# Lecture Notes: Redesigning a Nanobody Against UPF0102 Protein KC992_03225

## The starting design

The target was UPF0102 protein KC992_03225 from a Candidatus Saccharibacteria bacterium; the sequence used may be one domain of it. The binder was a nanobody, a single antibody domain that usually grips its target through three variable loops, CDR1, CDR2 and CDR3. No experiment stands behind these notes: structures and binding effects alike were computed, not measured.

Target sequence: MSTTSAGREAESTVTRFLESNGHRIEAQNWRTRWCEIDIVSIKHKCVYFTEVKYRSSSDWGSGLEYITPNKLKQMKFAAEFWLAEHNWKGEAVLLGAEVDGDGVIALVEI

Starting nanobody: DVQLVESGGGLVQPGGSLRLSCAASESTPPIRIMAWYRQGPGEQRELVAVILLSGPARYADSVKGRFTISRDNAKNMVYLLMSNLRPEDTAVYYCNRYNGGPWGQGTQVTVSS

Modelled complex:
Amino acid sequence: MSTTSAGREAESTVTRFLESNGHRIEAQNWRTRWCEIDIVSIKHKCVYFTEVKYRSSSDWGSGLEYITPNKLKQMKFAAEFWLAEHNWKGEAVLLGAEVDGDGVIALVEI
Amino acid sequence: DVQLVESGGGLVQPGGSLRLSCAASESTPPIRIMAWYRQGPGEQRELVAVILLSGPARYADSVKGRFTISRDNAKNMVYLLMSNLRPEDTAVYYCNRYNGGPWGQGTQVTVSS
């Protein structure tokens, strides 16, 4: 849903949240032939790779259930690709962000 | 800086298999993304497969399910196992770091019809 109005709004909501928490946004919708990252941000000497999930009020479940083992493998691949391409030498963290109509519901380290 | 030597190419019939090897000089830190490229006659060099230091790999659509990239980090080797080869796979094959250069001589793969 990355191209829908709701998906674009969800990503913008997360970038504003990250900025208000001291992150500098390096990229949104960073893509290669084989992978993509919704948001790349930096705080201090750490880079953060964030996957954004919009949650409607009708969704059941919460927390890490949206990050399946296959999704986690995809996220790790994309992160490692970014790190190598940018010759990053600091720490790196994967984040999952859940968003609804009122804002960021959760931001979880993976 | 890093020296890369390709080998293992040859002449093979359609449907056949070949294993290419890439010997890399030691580097500190190890190269995080290694890749195989190929260049057919009169064509631009194209990316065939990439492999991360941690093991995961990705492939061009044209070779998915037929080619397997692998690496042995202890030996500084990268391999490309090519199966079910087709005439359109005929090319000079190169290994390198992703977005790297300069290019070596490569290894010729010829699939005769």

Residues are numbered straight along each chain, not by an antibody scheme. The starting design had no reliable predicted placement on the target, so nobody could say which of its residues made contact. It served as the first template, and each round mutated the best design so far.

## 1. L52M and A57P

Both mutations fell in CDR2. L52M exchanged one greasy side chain for a more flexible one, while A57P put a rigid proline in place of a small alanine. What L52 and A57 touched was unknown, because the template had no dependable pose.

The complex between the target and the L52M and A57P variant was predicted to bind less tightly than the template, which stayed in place. The variant had no trustworthy pose either, so the contacts could not explain the drop.

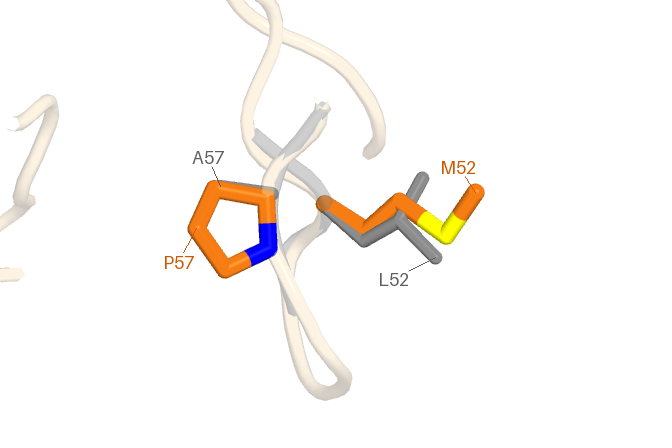
Close-up of L52M and A57P, with the old side chains gray and the new ones orange (target residues, where drawn, are blue); no target residue is close enough to be drawn. Each close-up shows one of several predicted models, with close polar atoms joined by dashes; only those that persist from model to model count as bonds in the text.

## 2. L52N and Y59I

CDR2 was mutated again. L52N replaced a greasy side chain with a polar one, and Y59I replaced a polar aromatic ring with a purely greasy branched chain. The old contacts were still unknown.

With L52N and Y59I in place, predicted binding fell, and the template was kept. No reliable pose emerged, so neither mutation could be singled out.

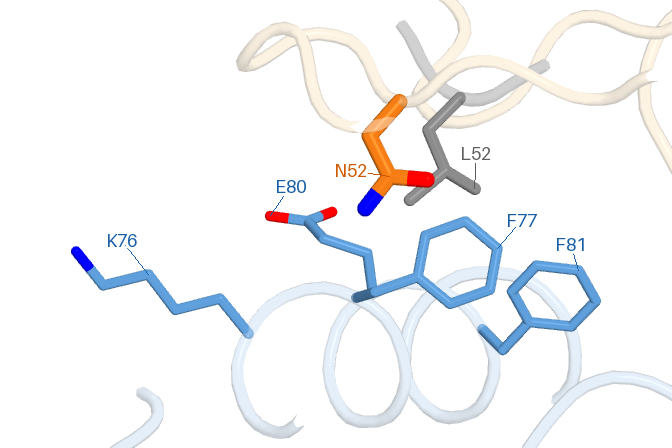
Close-up of L52N, with target residues K76, F77, E80 and F81.

## 3. I33W

This single mutation in CDR1 turned a medium-sized greasy residue into tryptophan, the largest aromatic one. The contacts of I33 in the template were not known.

As for I33W, the binder ended up with worse predicted binding, and the template carried on unchanged. With no dependable pose before or after, the structure gave no reason.

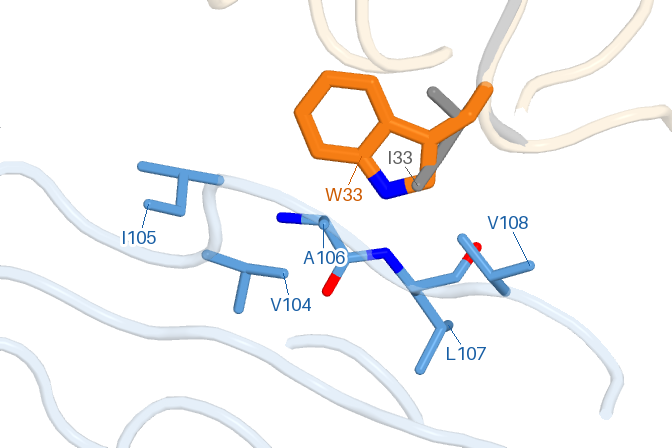
Close-up of I33W, with target residues V104, I105, A106, L107 and V108.

## 4. S54L and A57M

Two CDR2 positions became larger and greasier. S54L removed a small side chain capable of hydrogen bonding, and A57M lengthened a very short one. Neither old residue had a known partner.

With the template as the baseline, S54L and A57M lowered predicted affinity for the target. The mutations were dropped, and again the uncertain pose left the cause open.

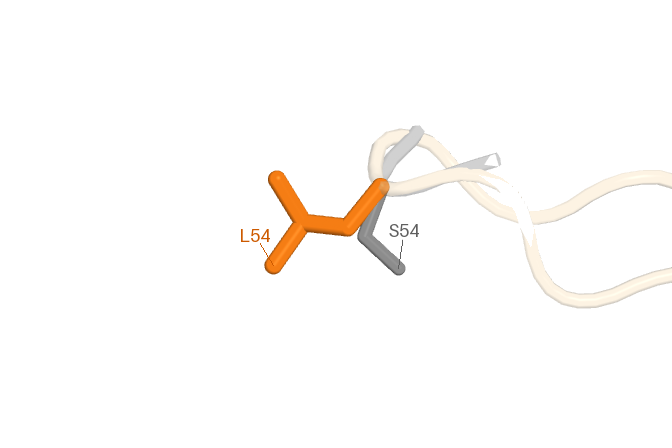
Close-up of S54L; no target residue is close enough to be drawn.

## 5. R32F

In CDR1, R32F exchanged a long, positively charged side chain for a neutral aromatic one. What R32 touched could not yet be said.

The complex between the target and the R32F variant was predicted to bind less tightly than the template, so R32 stayed. The loss of charge may have mattered, but no reliable contacts were available to test that idea.

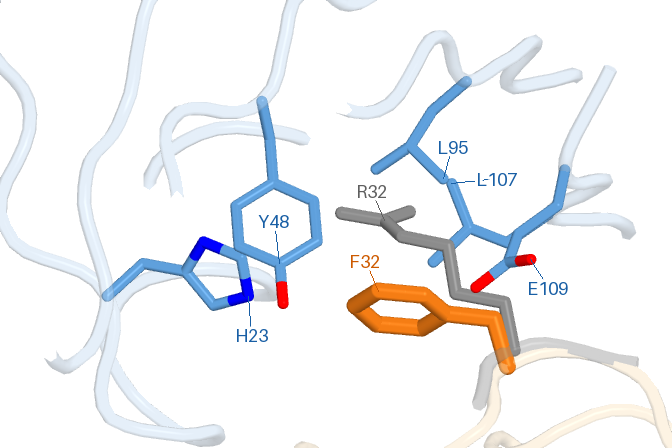
Close-up of R32F, with target residues H23, Y48, L95, L107 and E109.

## 6. V50L and N99Y

V50L, in CDR2, added a little greasy bulk. N99Y, in CDR3, replaced a small polar side chain with a large aromatic ring carrying a hydroxyl. The old contacts were unknown here too.

With V50L and N99Y in place, predicted binding rose by a large margin, and the pair became the new template. A confident pose now appeared. L50 packed against the target's W34 and F81, while Y99 packed against F81, A84 and E85 and hydrogen-bonded to E85. Greasy and aromatic surface probably suited this patch, but the round could not divide the credit between the two mutations.

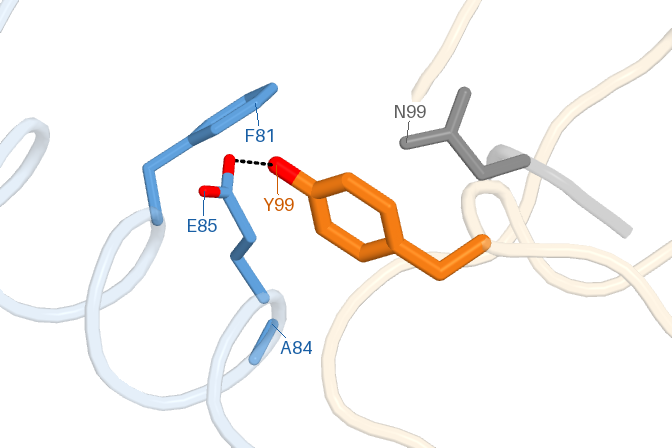
Close-up of N99Y, with target residues F81, A84 and E85.

## 7. I33F and Y59G

In the new template, I33 of CDR1 packed against the target's F81 and A84, and Y59 of CDR2 made only slight contact with W34. I33F brought in a larger aromatic ring; Y59G removed a side chain altogether.

As for I33F and Y59G, the binder ended up with far worse predicted binding, and the template was retained. The confident pose was lost. Phenylalanine's extra size may have fitted poorly at position 33, though Y59G could have contributed.

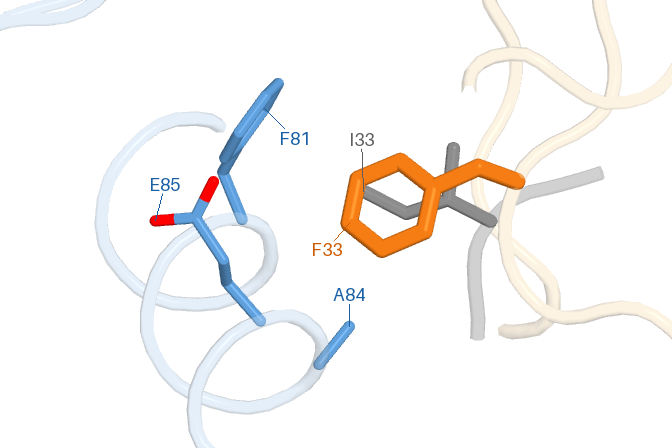
Close-up of I33F, with target residues F81, A84 and E85.

## 8. R32N and Y98H

R32, in CDR1, packed against the target's L83 and A84. Y98, in CDR3, hydrogen-bonded to W34 and packed against F81. R32N shortened the first side chain and removed its charge, while Y98H replaced a tyrosine with a smaller, more polar ring.

With the template as the baseline, R32N and Y98H greatly lowered predicted affinity for the target, and both were discarded. No dependable pose remained. Each mutation gave up size at a contact position, a likely handicap, but their shares could not be separated.

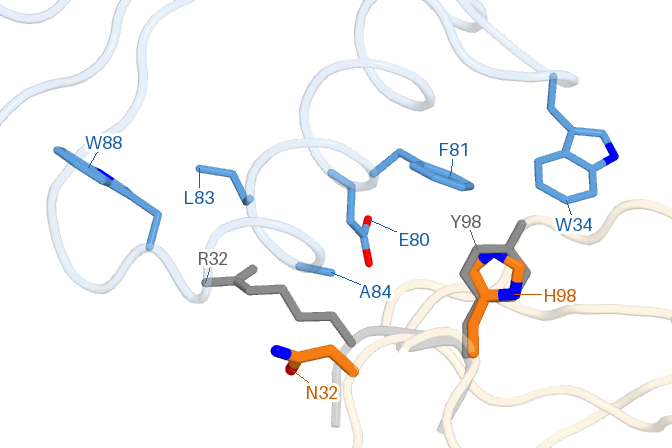
Close-up of R32N and Y98H, with target residues W34, E80, F81, L83, A84 and W88.

## 9. P29G and R32K

Both mutations lay in CDR1. P29 only grazed the target's K89, and P29G took away its side chain. R32 still packed against L83 and A84; R32K kept the positive charge on a different long side chain.

The complex between the target and the P29G and R32K variant was predicted to bind more tightly than the template, and it became the new template. Yet the contacts thinned: G29 had no lasting contact, K32 kept only A84, and L50, L52 and Y99 of the binder no longer packed against F81. The contact picture therefore did not explain the gain.

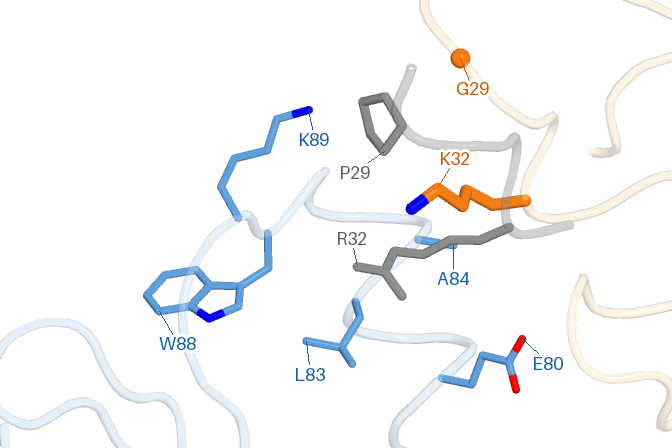
Close-up of P29G and R32K, with target residues E80, L83, A84, W88 and K89.

## 10. S54A and R58G

In CDR2, S54 hydrogen-bonded to the target's E80 through both its backbone and its side chain, and R58 packed against W34 and F77. S54A removed the hydroxyl, and R58G removed an entire long side chain.

With S54A and R58G in place, predicted binding fell steeply, and the template stood. The confident pose vanished. Losing a hydrogen-bonding group and a large packing surface together was a plausible cause, but the round did not rank the two losses.

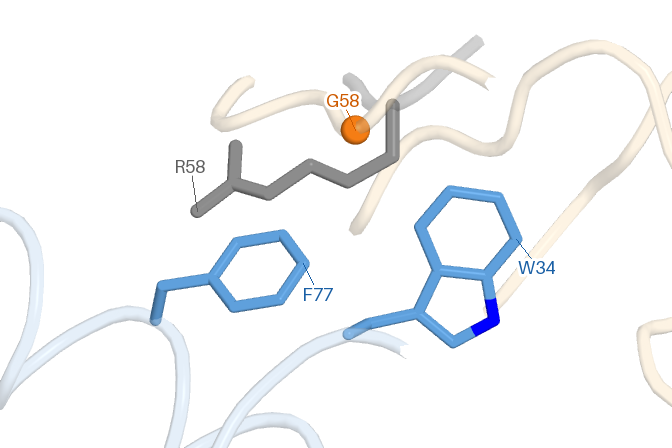
Close-up of R58G, with target residues W34 and F77.

## 11. L52N and R58Y

L52 packed against the target's F77 and E80, next to R58 with its contacts to W34 and F77. L52N made the first side chain polar. R58Y swapped a charged chain for an aromatic ring.

As for L52N and R58Y, the binder ended up with much worse predicted binding, so neither mutation was carried forward. The pose was lost again. A polar asparagine was probably a poor partner for F77, although R58Y may have shared the blame.

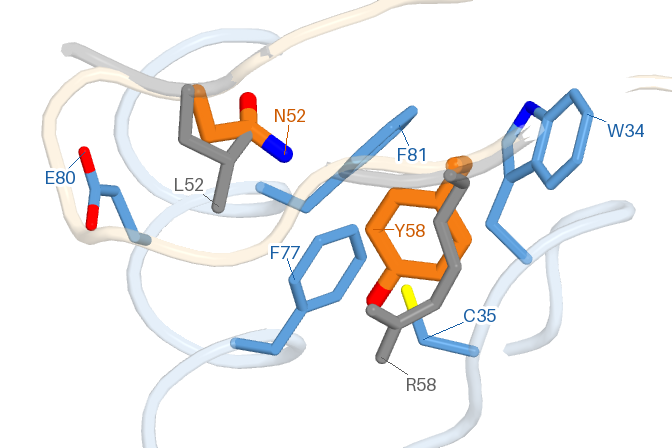
Close-up of L52N and R58Y, with target residues W34, C35, F77, E80 and F81.

## 12. Y59V and Y98E

Y59 still made only slight contact with the target's W34, while Y98 hydrogen-bonded to W34 and packed against F81. Y59V substituted a small greasy side chain, and Y98E a negatively charged one.

With the template as the baseline, Y59V and Y98E sharply lowered predicted affinity for the target, and the template was kept. No reliable pose survived. Y98E gave up an aromatic ring facing aromatic residues, which likely hurt, but Y59V came with it.

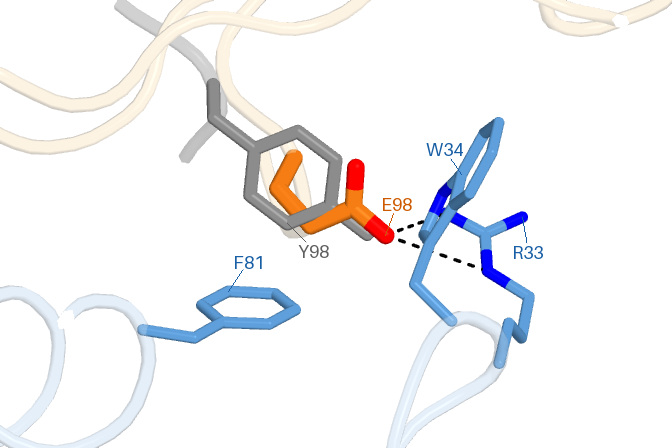
Close-up of Y98E, with target residues R33, W34 and F81.

## 13. S54N and A57V

S54 held its backbone and side-chain hydrogen bonds to the target's E80; A57 had no lasting contact. S54N kept a polar side chain but made it larger, and A57V added greasy bulk.

The complex between the target and the S54N and A57V variant was predicted to bind far less tightly than the template, which remained unchanged. With the pose gone, the cause stayed uncertain. Asparagine's greater size was one possibility.

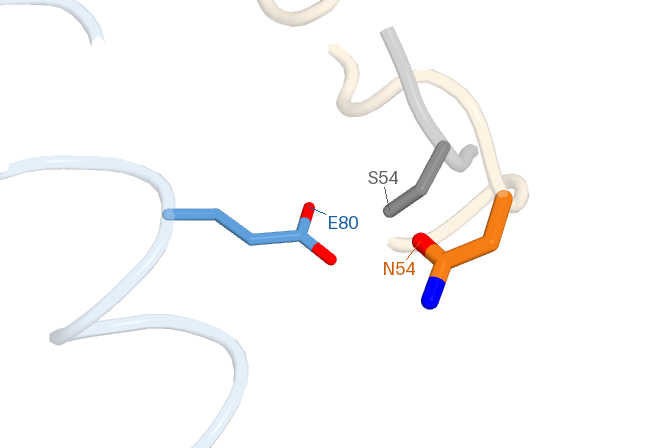
Close-up of S54N, with target residue E80.

## 14. P56M

P56, in CDR2, packed against the target's F77. P56M replaced a compact, rigid side chain with a long, flexible, greasy one.

With P56M in place, predicted binding rose, and the variant became the new template. M56 packed against K76, F77 and E80. Elsewhere in the binder, L50 gained packing on F77 and Y98 on W34. As the only mutation, P56M earned the credit, and methionine's longer reach probably explained the wider contact.

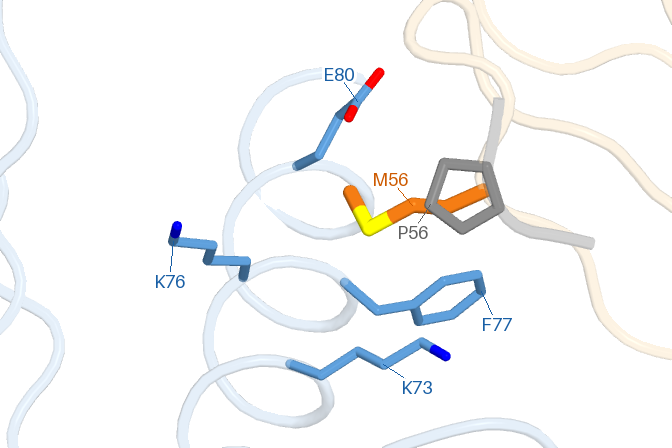
Close-up of P56M, with target residues K73, K76, F77 and E80.

## 15. S54N and Y59M

S54N returned on the new template, where S54 still hydrogen-bonded to the target's E80 through backbone and side chain. Y59M replaced a tyrosine that made only slight contact with W34 by a flexible greasy residue.

As for S54N and Y59M, the binder ended up with far worse predicted binding, and the template held. This time a pose remained to inspect. N54 only skimmed E80, L53 lost its backbone hydrogen bond to E80, and M56 no longer packed there. M59 touched W34 as lightly as before. The larger asparagine may have disturbed the contacts around E80.

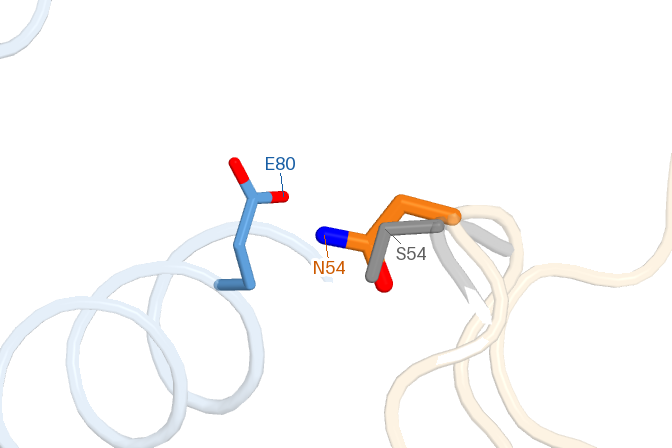
Close-up of S54N, with target residue E80.

## 16. Y59F and Y99K

Y59F removed only a hydroxyl from the residue lightly touching the target's W34. Y99, in CDR3, hydrogen-bonded to E85 and packed against it; Y99K offered a positive charge to that negative residue instead.

With the template as the baseline, Y59F and Y99K kept predicted affinity for the target about level, and the template was retained. F59 touched W34 as lightly as before, while K99 only brushed E85. Attraction between opposite charges may have offset some lost contact, but the paired design left this unsettled.

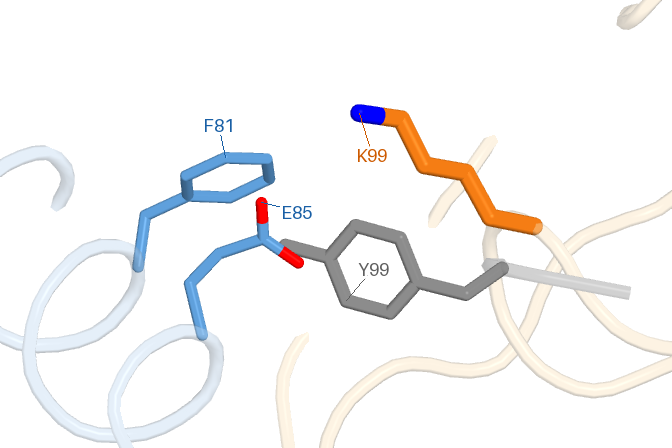
Close-up of Y99K, with target residues F81 and E85.

## 17. M34A

M34, in CDR1, had no lasting contact with the target. M34A shortened it to a small methyl side chain.

The complex between the target and the M34A variant was predicted to bind about as tightly as the template, so M34 stayed. A34 made no lasting contact either, which fits a position away from the interface, though Y99 gained packing on F81.

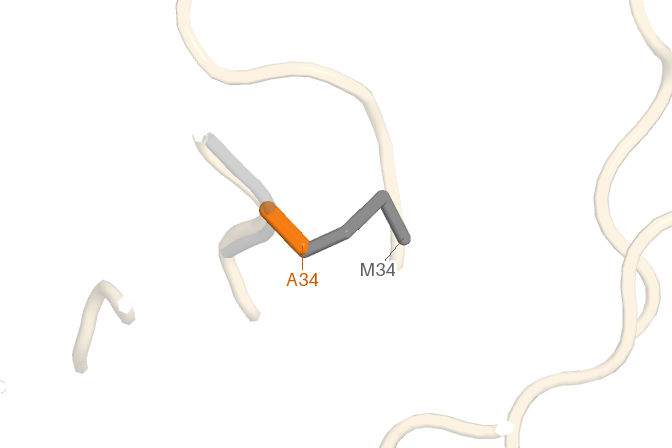
Close-up of M34A; no target residue is close enough to be drawn.

## The final design

The best design was the round 14 template, carrying V50L, N99Y, P29G, R32K and P56M. It was predicted to bind far better than the start, with a confident modelled interface.

Final nanobody: DVQLVESGGGLVQPGGSLRLSCAASESTGPIKIMAWYRQGPGEQRELVALILLSGMARYADSVKGRFTISRDNAKNMVYLLMSNLRPEDTAVYYCNRYYGGPWGQGTQVTVSS

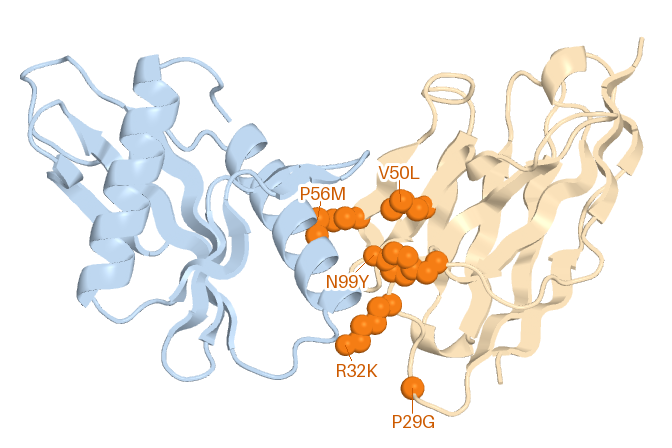
The whole final complex, with the target pale blue, the binder pale orange, and the side chains that differ from the start shown as orange spheres.

## What this target wants from a binder

The predicted site on the target joined a helical face, running from K73 to E85, to a loop containing W34. Exposed aromatic residues W34 and F77, along with F81, sat beside the acidic E80 and E85.

For the greasy part, the predictions favored leucine at binder positions 50 and 52, isoleucine at 33 and methionine at 56. Only methionine 56 was credited by a mutation made alone; leucine 50 arrived together with Y99. Asparagine at 52 fared poorly twice, each time with a partner, and both larger aromatics tried at 33 did worse.

Near E80, the predictions favored a small serine at 54. Alanine, leucine and asparagine all lost ground there, always alongside another mutation. In the final model, the backbone of L53 supported the same spot.

Tyrosine 98 and arginine 58 both reached W34, and every replacement tried at either position came with a large predicted loss, again in pairs. At 32, a long, positively charged side chain looked best, with lysine favored over arginine only in company with P29G. Position 99 was more tolerant: tyrosine made the fuller contact with E85, but lysine, paired with Y59F, held level.

The predictions advise against polar residues facing F77, loss of the aromatic ring at 98, and bulk at 54. Positions 34 and 59 touched the target little or not at all, so they offer less obvious leverage, although several changes at 59 appeared in losing pairs.